A tryptophan on a β-strand, with leucines and a tyrosine nearby, marked the nanobody site on the bacterial ribosomal silencing factor RsfS. All structures and binding effects described here were computed predictions, not experimental findings.

Target sequence: MTEEDAYKTARQVVEYALTKKAQDIWLMHIGHLSSIADYFVICQGDSEVQVRAIADAIVDGMQDEGVQVWHREGYDYLHWVLLDYVDVVVHVFHKDTRPFYGLERLWGDAEKEIFSE

Starting nanobody: QLQLVETGGGLVKPGGSLRLSCVVSGFTIRGHFMAWVRQAPGKELEWVSTIHGLAGYTQYEDSVRGRFTISTDNAKNTLYLQMSSLKPEDTAVYYCARARGIIPDDYDGFDPWGQGTQVTVSS

Co-folded model of the target and the binder:
């Protein structure tokens, strides 16, 4: 996946997260800081139910775009769901868990775009 | 079938260095918290370090901070612990495990565990 394709994937993820009213969506450019991924998409839901709904909307929507999630984790507890699209990693947090891990601070040197609504 | 296999333990003199490896099969370490936990003879388990490969997040117990480095090689699905400036009090069996969080107070949530590798720091 090219970096341009990774950005397009990340933006598509943002759009699907918004359909379930994900809050405080951060699209962060990680690729120049680390080999982990090109982009992180970090967002939150207010409840475990909403976290599940956001994650499902992303997986189903990306599948309709022809992009399969490689691995997913965190569905048992719904406090930190990870969706691994290889060059794009999606972090869907419960609102109470997100500030504890503080990924935005950890990756504070990354360029970012913030989406709300 | 989940399996974690530690290697790299041994006898080392104080001030020496050693690298522990944990080869994982049955799941991908990239998306999980992975931890090193040690147990000295007759002592309780002591958390050493935790890493989350997809978040890039690491944490260390205070007594090892600055001396030990946790890392992963996702291509080999392998967890490492690079130990330097080793002291006799670092003598223990070292286990790798999949954890549920960054700083554990409850080891019952760790699953699976490796069998452990002995590290002995002695002159």
């Amino acid at each position: 996946m090219t970096e341009e394709d990774a950005y397009k994937t990340a933006r598509q993820v943002v759009e699907y997260a918004l359909t379930k009213k994900a809050q405080d969506i951060w699209l962060m450019h990680i690729g120049h800081l680390s080999s982990i991924a090109d982009y992180f998409v970090i967002c939150q839901g207010d409840s475990e139910v909403q976290v599940r709904a956001i994650a499902d909307a992303i997986v189903d929507g990306m599948q309709d775009e022809g992009v399969q999630v490689w691995h997913r984790e965190g569905y048992d507890y719904l406090h930190w769901v990870l969706l691994d699209y290889v060059d794009v990693v999606v972090h869907v947090f419960h609102k109470d868990t997100r500030p504890f891990y503080g990924l935005e601070r950890l990756w504070g040197d990354a360029e970012k775009e913030i989406f709300s609504e | 079938q989940l399996q974690l296999v530690e290697t790299g333990g041994g006898l080392v003199k104080p001030g020496g260095s050693l690298r522990l490896s944990c080869v994982v099969s049955g799941f991908t370490i990239r998306g999980h918290f992975m931890a090193w936990v040690r147990q000295a003879p007759g002592k309780e388990l002591e958390w050493v370090s935790t890493i989350h490969g997809l978040a890039g997040y690491t944490q260390y117990e205070d007594s090892v901070r600055g001396r030990f480095t946790i890392s992963t090689d996702n291509a080999k699905n392998t967890l490492y612990l690079q130990m330097s400036s080793l002291k006799p009090e670092d003598t223990a069996v070292y286990y790798c495990a999949r954890a549920r969080g960054i700083i554990p107070d409850d080891y019952d949530g760790f699953d699976p565990w490796g069998q452990g590798t002995q590290v002995t720091v002695s002159s």

Numbering ran sequentially along each chain, without an antibody scheme. At the start, the binder's F33 and A55 lay against that tryptophan, W80, while CDR1 also reached the target's D84 and CDR3 its Y77, F100 and Y101. Each design was compared with the parent sequence, meaning the best one up to that point.

## Design 1: G56Y

G56Y in CDR2 was predicted to be severely damaging. The glycine had grazed target I36, L106 and W107, and with tyrosine the binder could not be placed reliably. There was probably no room for a ring.

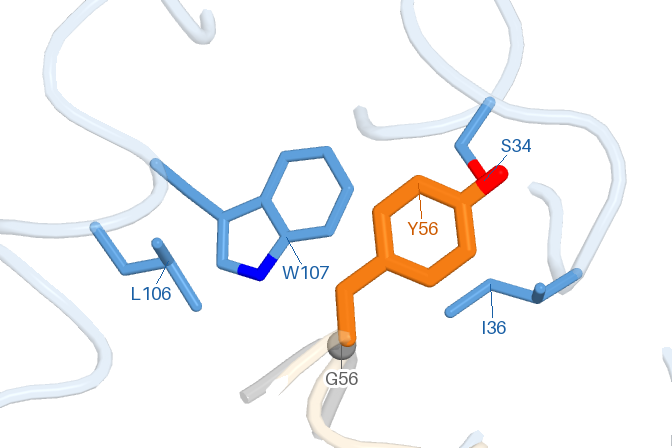
G56Y is shown with the old residue in gray, the new one in orange, and target S34, I36, L106 and W107 in blue. Throughout, dashed lines are the polar contacts of just the one model drawn; the text follows the consensus of the predictions, so the two can differ.

## Design 2: L54K

L54K in CDR2 was predicted to weaken binding. Leucine had rested against target L82, D84 and V89, whereas lysine gave no dependable model of the complex. The nearby acid apparently could not compensate for losing a hydrophobic side chain.

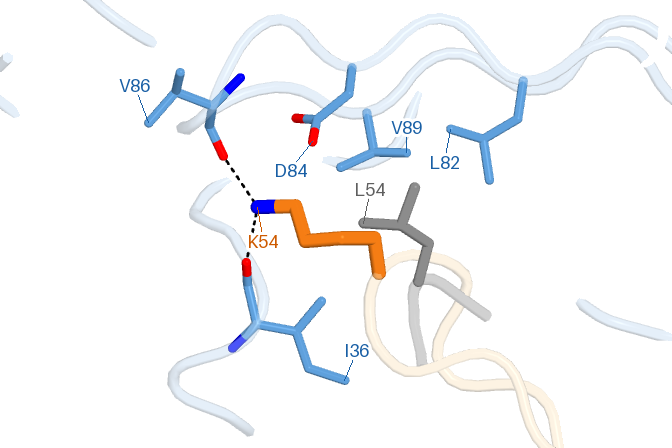
L54K is shown with target L82, D84 and V89.

## Design 3: H52F

With H52F in CDR2, predicted binding was reduced. Histidine had contacted target L82, but the mutant's placement was uncertain, so no contact explained the loss.

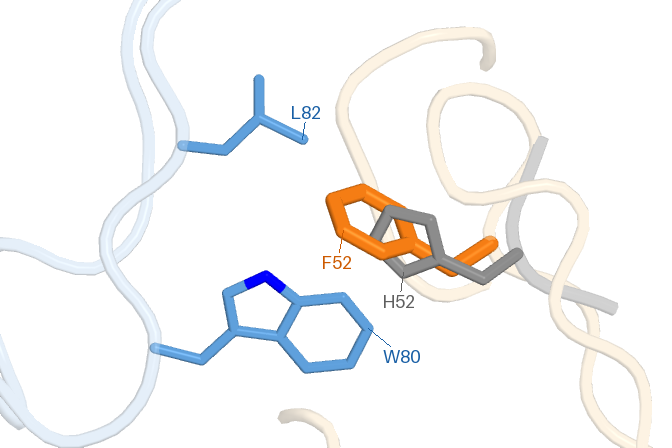
H52F appears beside target W80 and L82.

## Design 4: Y57V

Y57V in CDR2 was predicted to be advantageous and was carried forward. Tyrosine had leaned on target Y101, while valine only brushed target L103 and L106. Binder R30 also lost its hydrogen bond to the target's I36 backbone. These sparser contacts did not account for the gain.

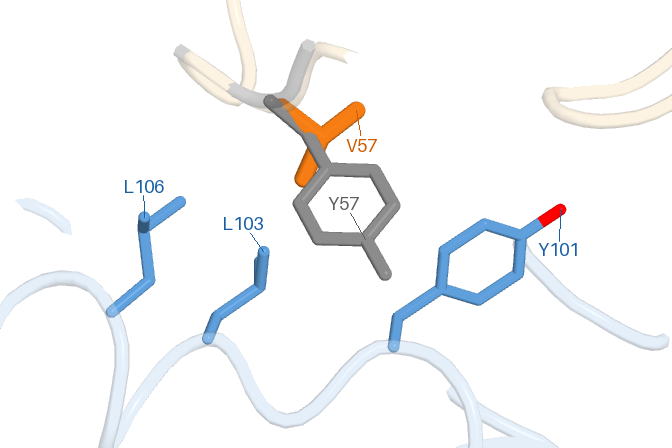
Y57V is drawn with target Y101, L103 and L106.

## Design 5: A55V

The modelled interface deteriorated with A55V in CDR2. Like alanine, valine touched target W80 and L103 and made a backbone hydrogen bond to W107. Binder R30 regained its bond to target I36, but binder H32 lost one to target E73. The branched side chain may have nudged the binder aside.

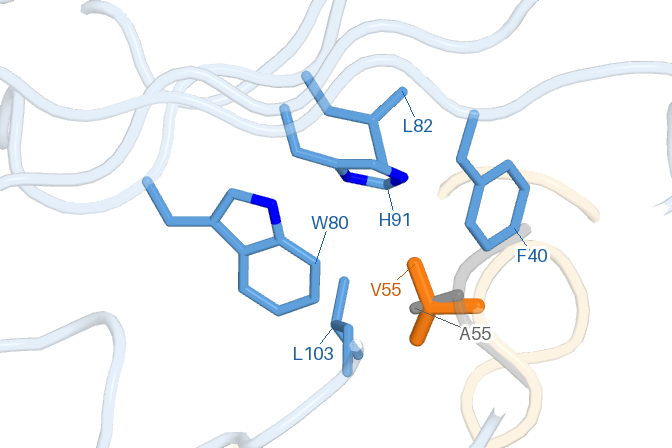
A55V is shown among target F40, W80, H91 and L103.

## Design 6: H52M

H52M brought a predicted gain and joined Y57V in the parent sequence. Histidine by then only skimmed target L82, whereas methionine settled against both L82 and E73. Hydrogen bonds formed from binder R30 and G31 to target I36 and H71, respectively, although CDR1 lost contacts with target W70, E73 and Y101. A flexible chain perhaps fitted better than the ring of histidine or phenylalanine.

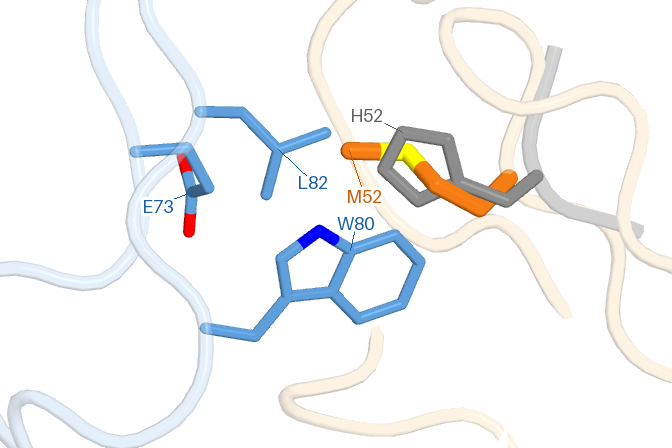
H52M appears with target E73, W80 and L82.

## Design 7: L54W

L54W caused a large predicted loss. Leucine's fit against target L82, D84 and V89 gave way to an unreliable model. Hydrophobicity alone seemed insufficient, with the indole probably too bulky.

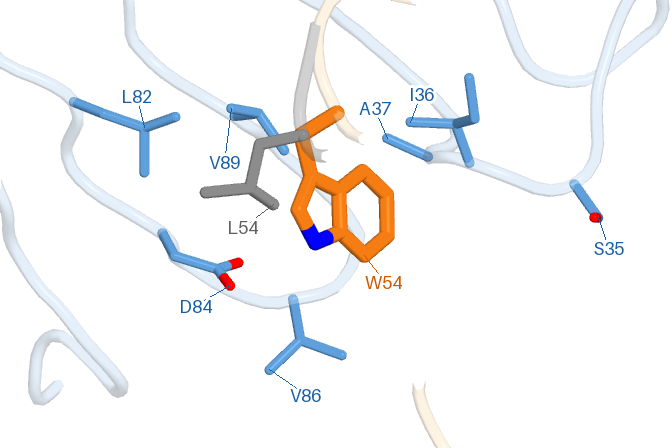
L54W is drawn near target I36, L82, D84 and V89.

## Design 8: I102M

I102M in CDR3 was predicted to strengthen binding and was kept. In the parent sequence, isoleucine lay against target Y101; methionine held that contact and also reached W80. Its longer chain and polarizable sulfur plausibly suited the two aromatic residues.

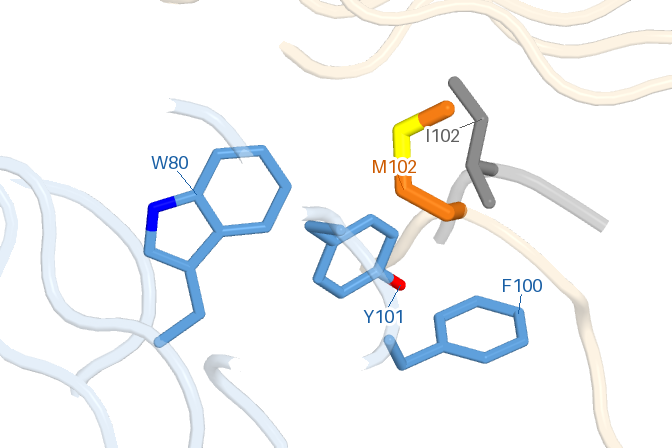
I102M is shown with target W80, F100 and Y101.

## Design 9: L54R

Predicted binding was sharply reduced by L54R. Arginine gave up leucine's contacts with target L82 and V89, forming instead a salt bridge with D84 and hydrogen bonds to the I36 and V86 backbone. Binder R30 lost those very interactions, so the new arginine appeared to displace an existing partner while sacrificing hydrophobic contact.

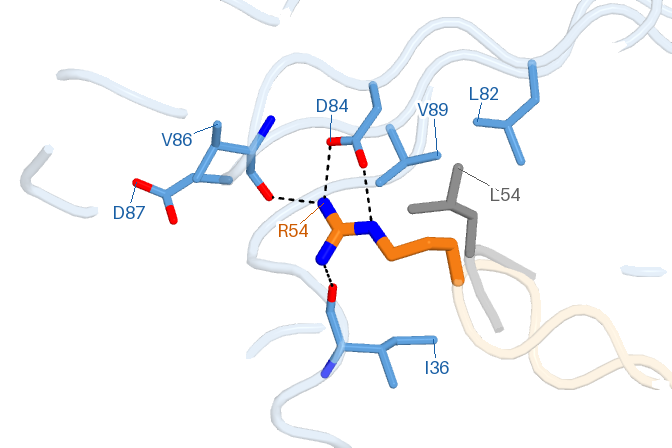
L54R appears among target I36, L82, D84, V86 and V89.

## Design 10: M102P

The modelled interface deteriorated greatly with M102P. Proline kept methionine's contact with target Y101 but not with W80, although binder M52 gained one with target E73. Shorter reach and a constrained CDR3 backbone were both possible causes.

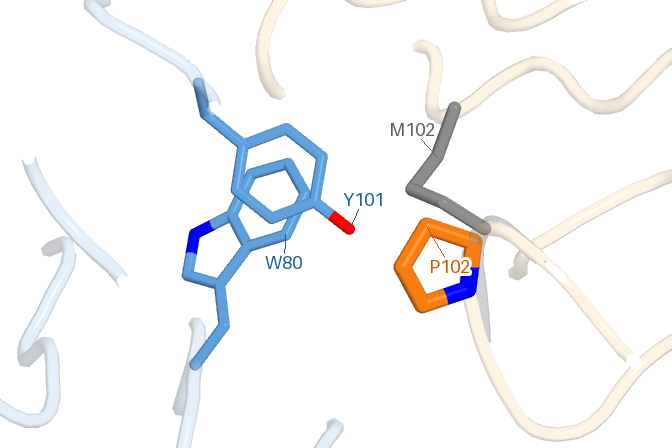
M102P is drawn beside target W80 and Y101.

## Design 11: G31K

G31K in CDR1 was predicted to be highly damaging. Lysine preserved the backbone hydrogen bond to target H71 and added contacts with W70 and H71, while binder H32 lost its own contact with target H71. The loop may have needed a conformation that glycine adopted more easily.

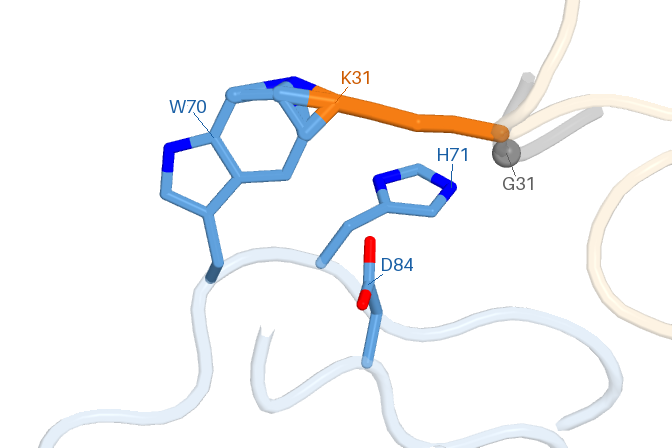
G31K is shown with target W70, H71 and D84.

## Design 12: G53K

G53K in CDR2 was predicted to be tolerated, but was not retained. Both residues made only glancing contact with target I36, suggesting that the added side chain stayed largely outside the interface.

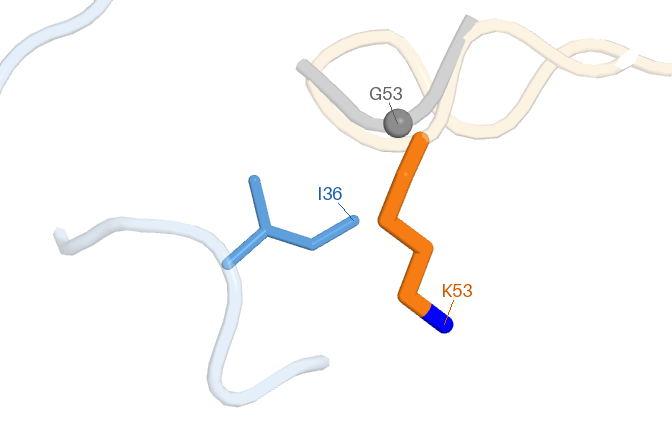
G53K appears next to target I36.

## Design 13: R100E

Predicted binding was essentially unchanged by R100E in CDR3, and arginine stayed. Its salt bridge with target D76 was replaced by two neighboring negative charges. That this cost so little suggested a weak interaction, perhaps screened by water.

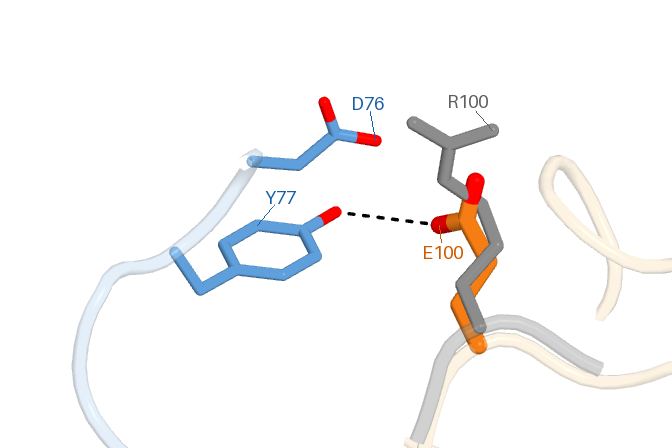
R100E is drawn with target D76 and Y77.

## Design 14: A55D

A55D produced a steep predicted loss. Aspartate retained alanine's contacts and added target F40 and H91. Burying a charge in these largely nonpolar surroundings probably cost more than the extra contact returned.

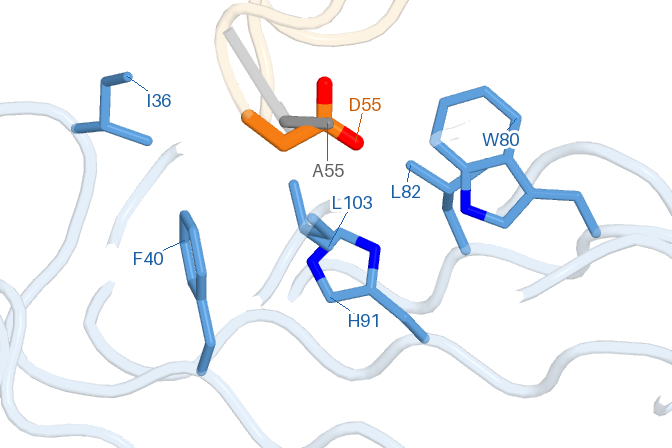
A55D is shown among target F40, W80, H91 and L103.

## Design 15: R30K

R30K in CDR1 left predicted binding about the same and was not adopted. Lysine lay against target I36 and kept the hydrogen bond to its backbone, but lacked arginine's V86 hydrogen bond and D84 salt bridge. Those two interactions therefore seemed dispensable.

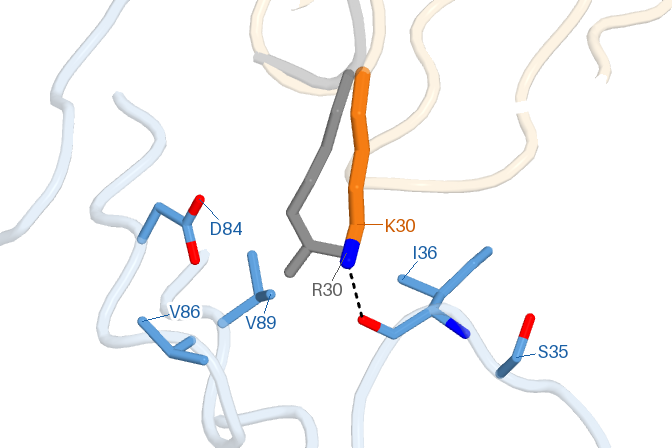
R30K appears with target I36, D84 and V86.

## Design 16: V57M

V57M was predicted to be neutral, so valine remained. In this parent sequence, valine contacted target W80 and Y101. Methionine added L103, but binder M52 lost contact with target W80, and the two changes may have cancelled.

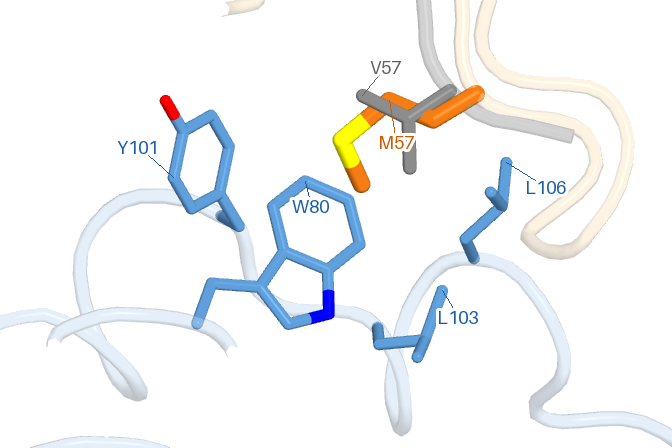
V57M is drawn near target W80, Y101 and L103.

## Design 17: M102W

M102W was predicted to weaken binding substantially. Tryptophan still met target W80 and Y101 and added a hydrogen bond to Y101. However, binder H32, F33 and V57 lost contacts with target H71, E73 and W80, respectively, as though the large ring had pried the surfaces apart.

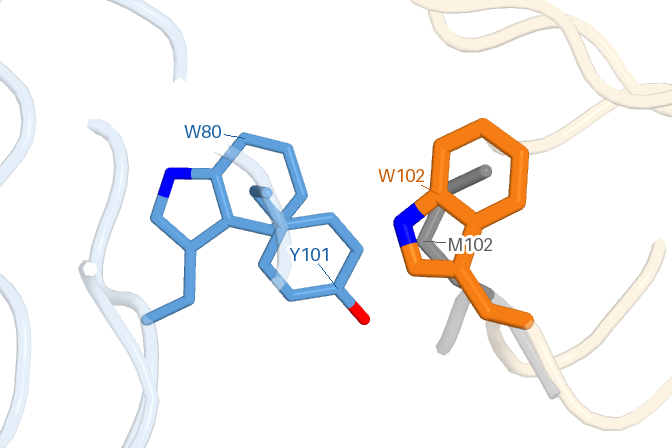
M102W is shown beside target W80 and Y101.

## Design 18: A55L

A large predicted loss followed A55L. Alanine had nestled against target W80 and L103, but with leucine no trustworthy binding arrangement emerged. As with valine and aspartate, crowding was a likely contributor.

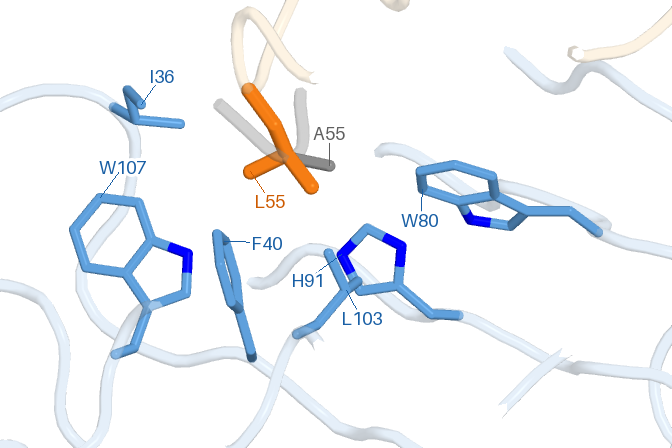
A55L appears among target F40, W80, L103 and W107.

## What the predictions favored

The best design carried H52M+Y57V+I102M. Its predicted binding was greatly improved over the start, and its interface was modelled with confidence.

Final nanobody: QLQLVETGGGLVKPGGSLRLSCVVSGFTIRGHFMAWVRQAPGKELEWVSTIMGLAGVTQYEDSVRGRFTISTDNAKNTLYLQMSSLKPEDTAVYYCARARGMIPDDYDGFDPWGQGTQVTVSS

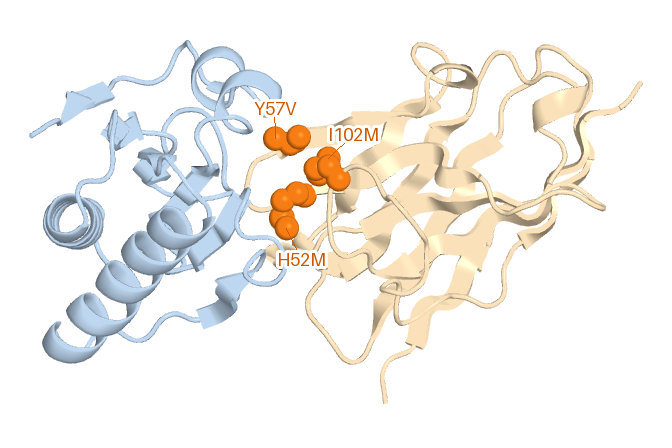
The whole final complex is shown with the target in pale blue, the binder in pale orange, and side chains that differ from the start as orange spheres.

The predictions favored a hydrophobic surface around target W80, supplied by binder F33, M52, A55, V57 and M102. Flexible methionine did best among the residues tried at binder positions 52 and 102, while valine or methionine suited 57. Position 54 favored leucine against target L82 and V89, and the smallest residues tried were preferred at binder G31, A55 and G56.

Charge mattered less at binder positions 30, 53 and 100, where losing a salt bridge, adding a lysine or reversing a charge made little predicted difference. The choices to avoid in the binder were charge or extra bulk at 54 and 55, large replacements for G31 and G56, phenylalanine at 52, and proline or tryptophan at 102. Added contacts tended not to help when they came from oversized or charged side chains in this closely fitted core.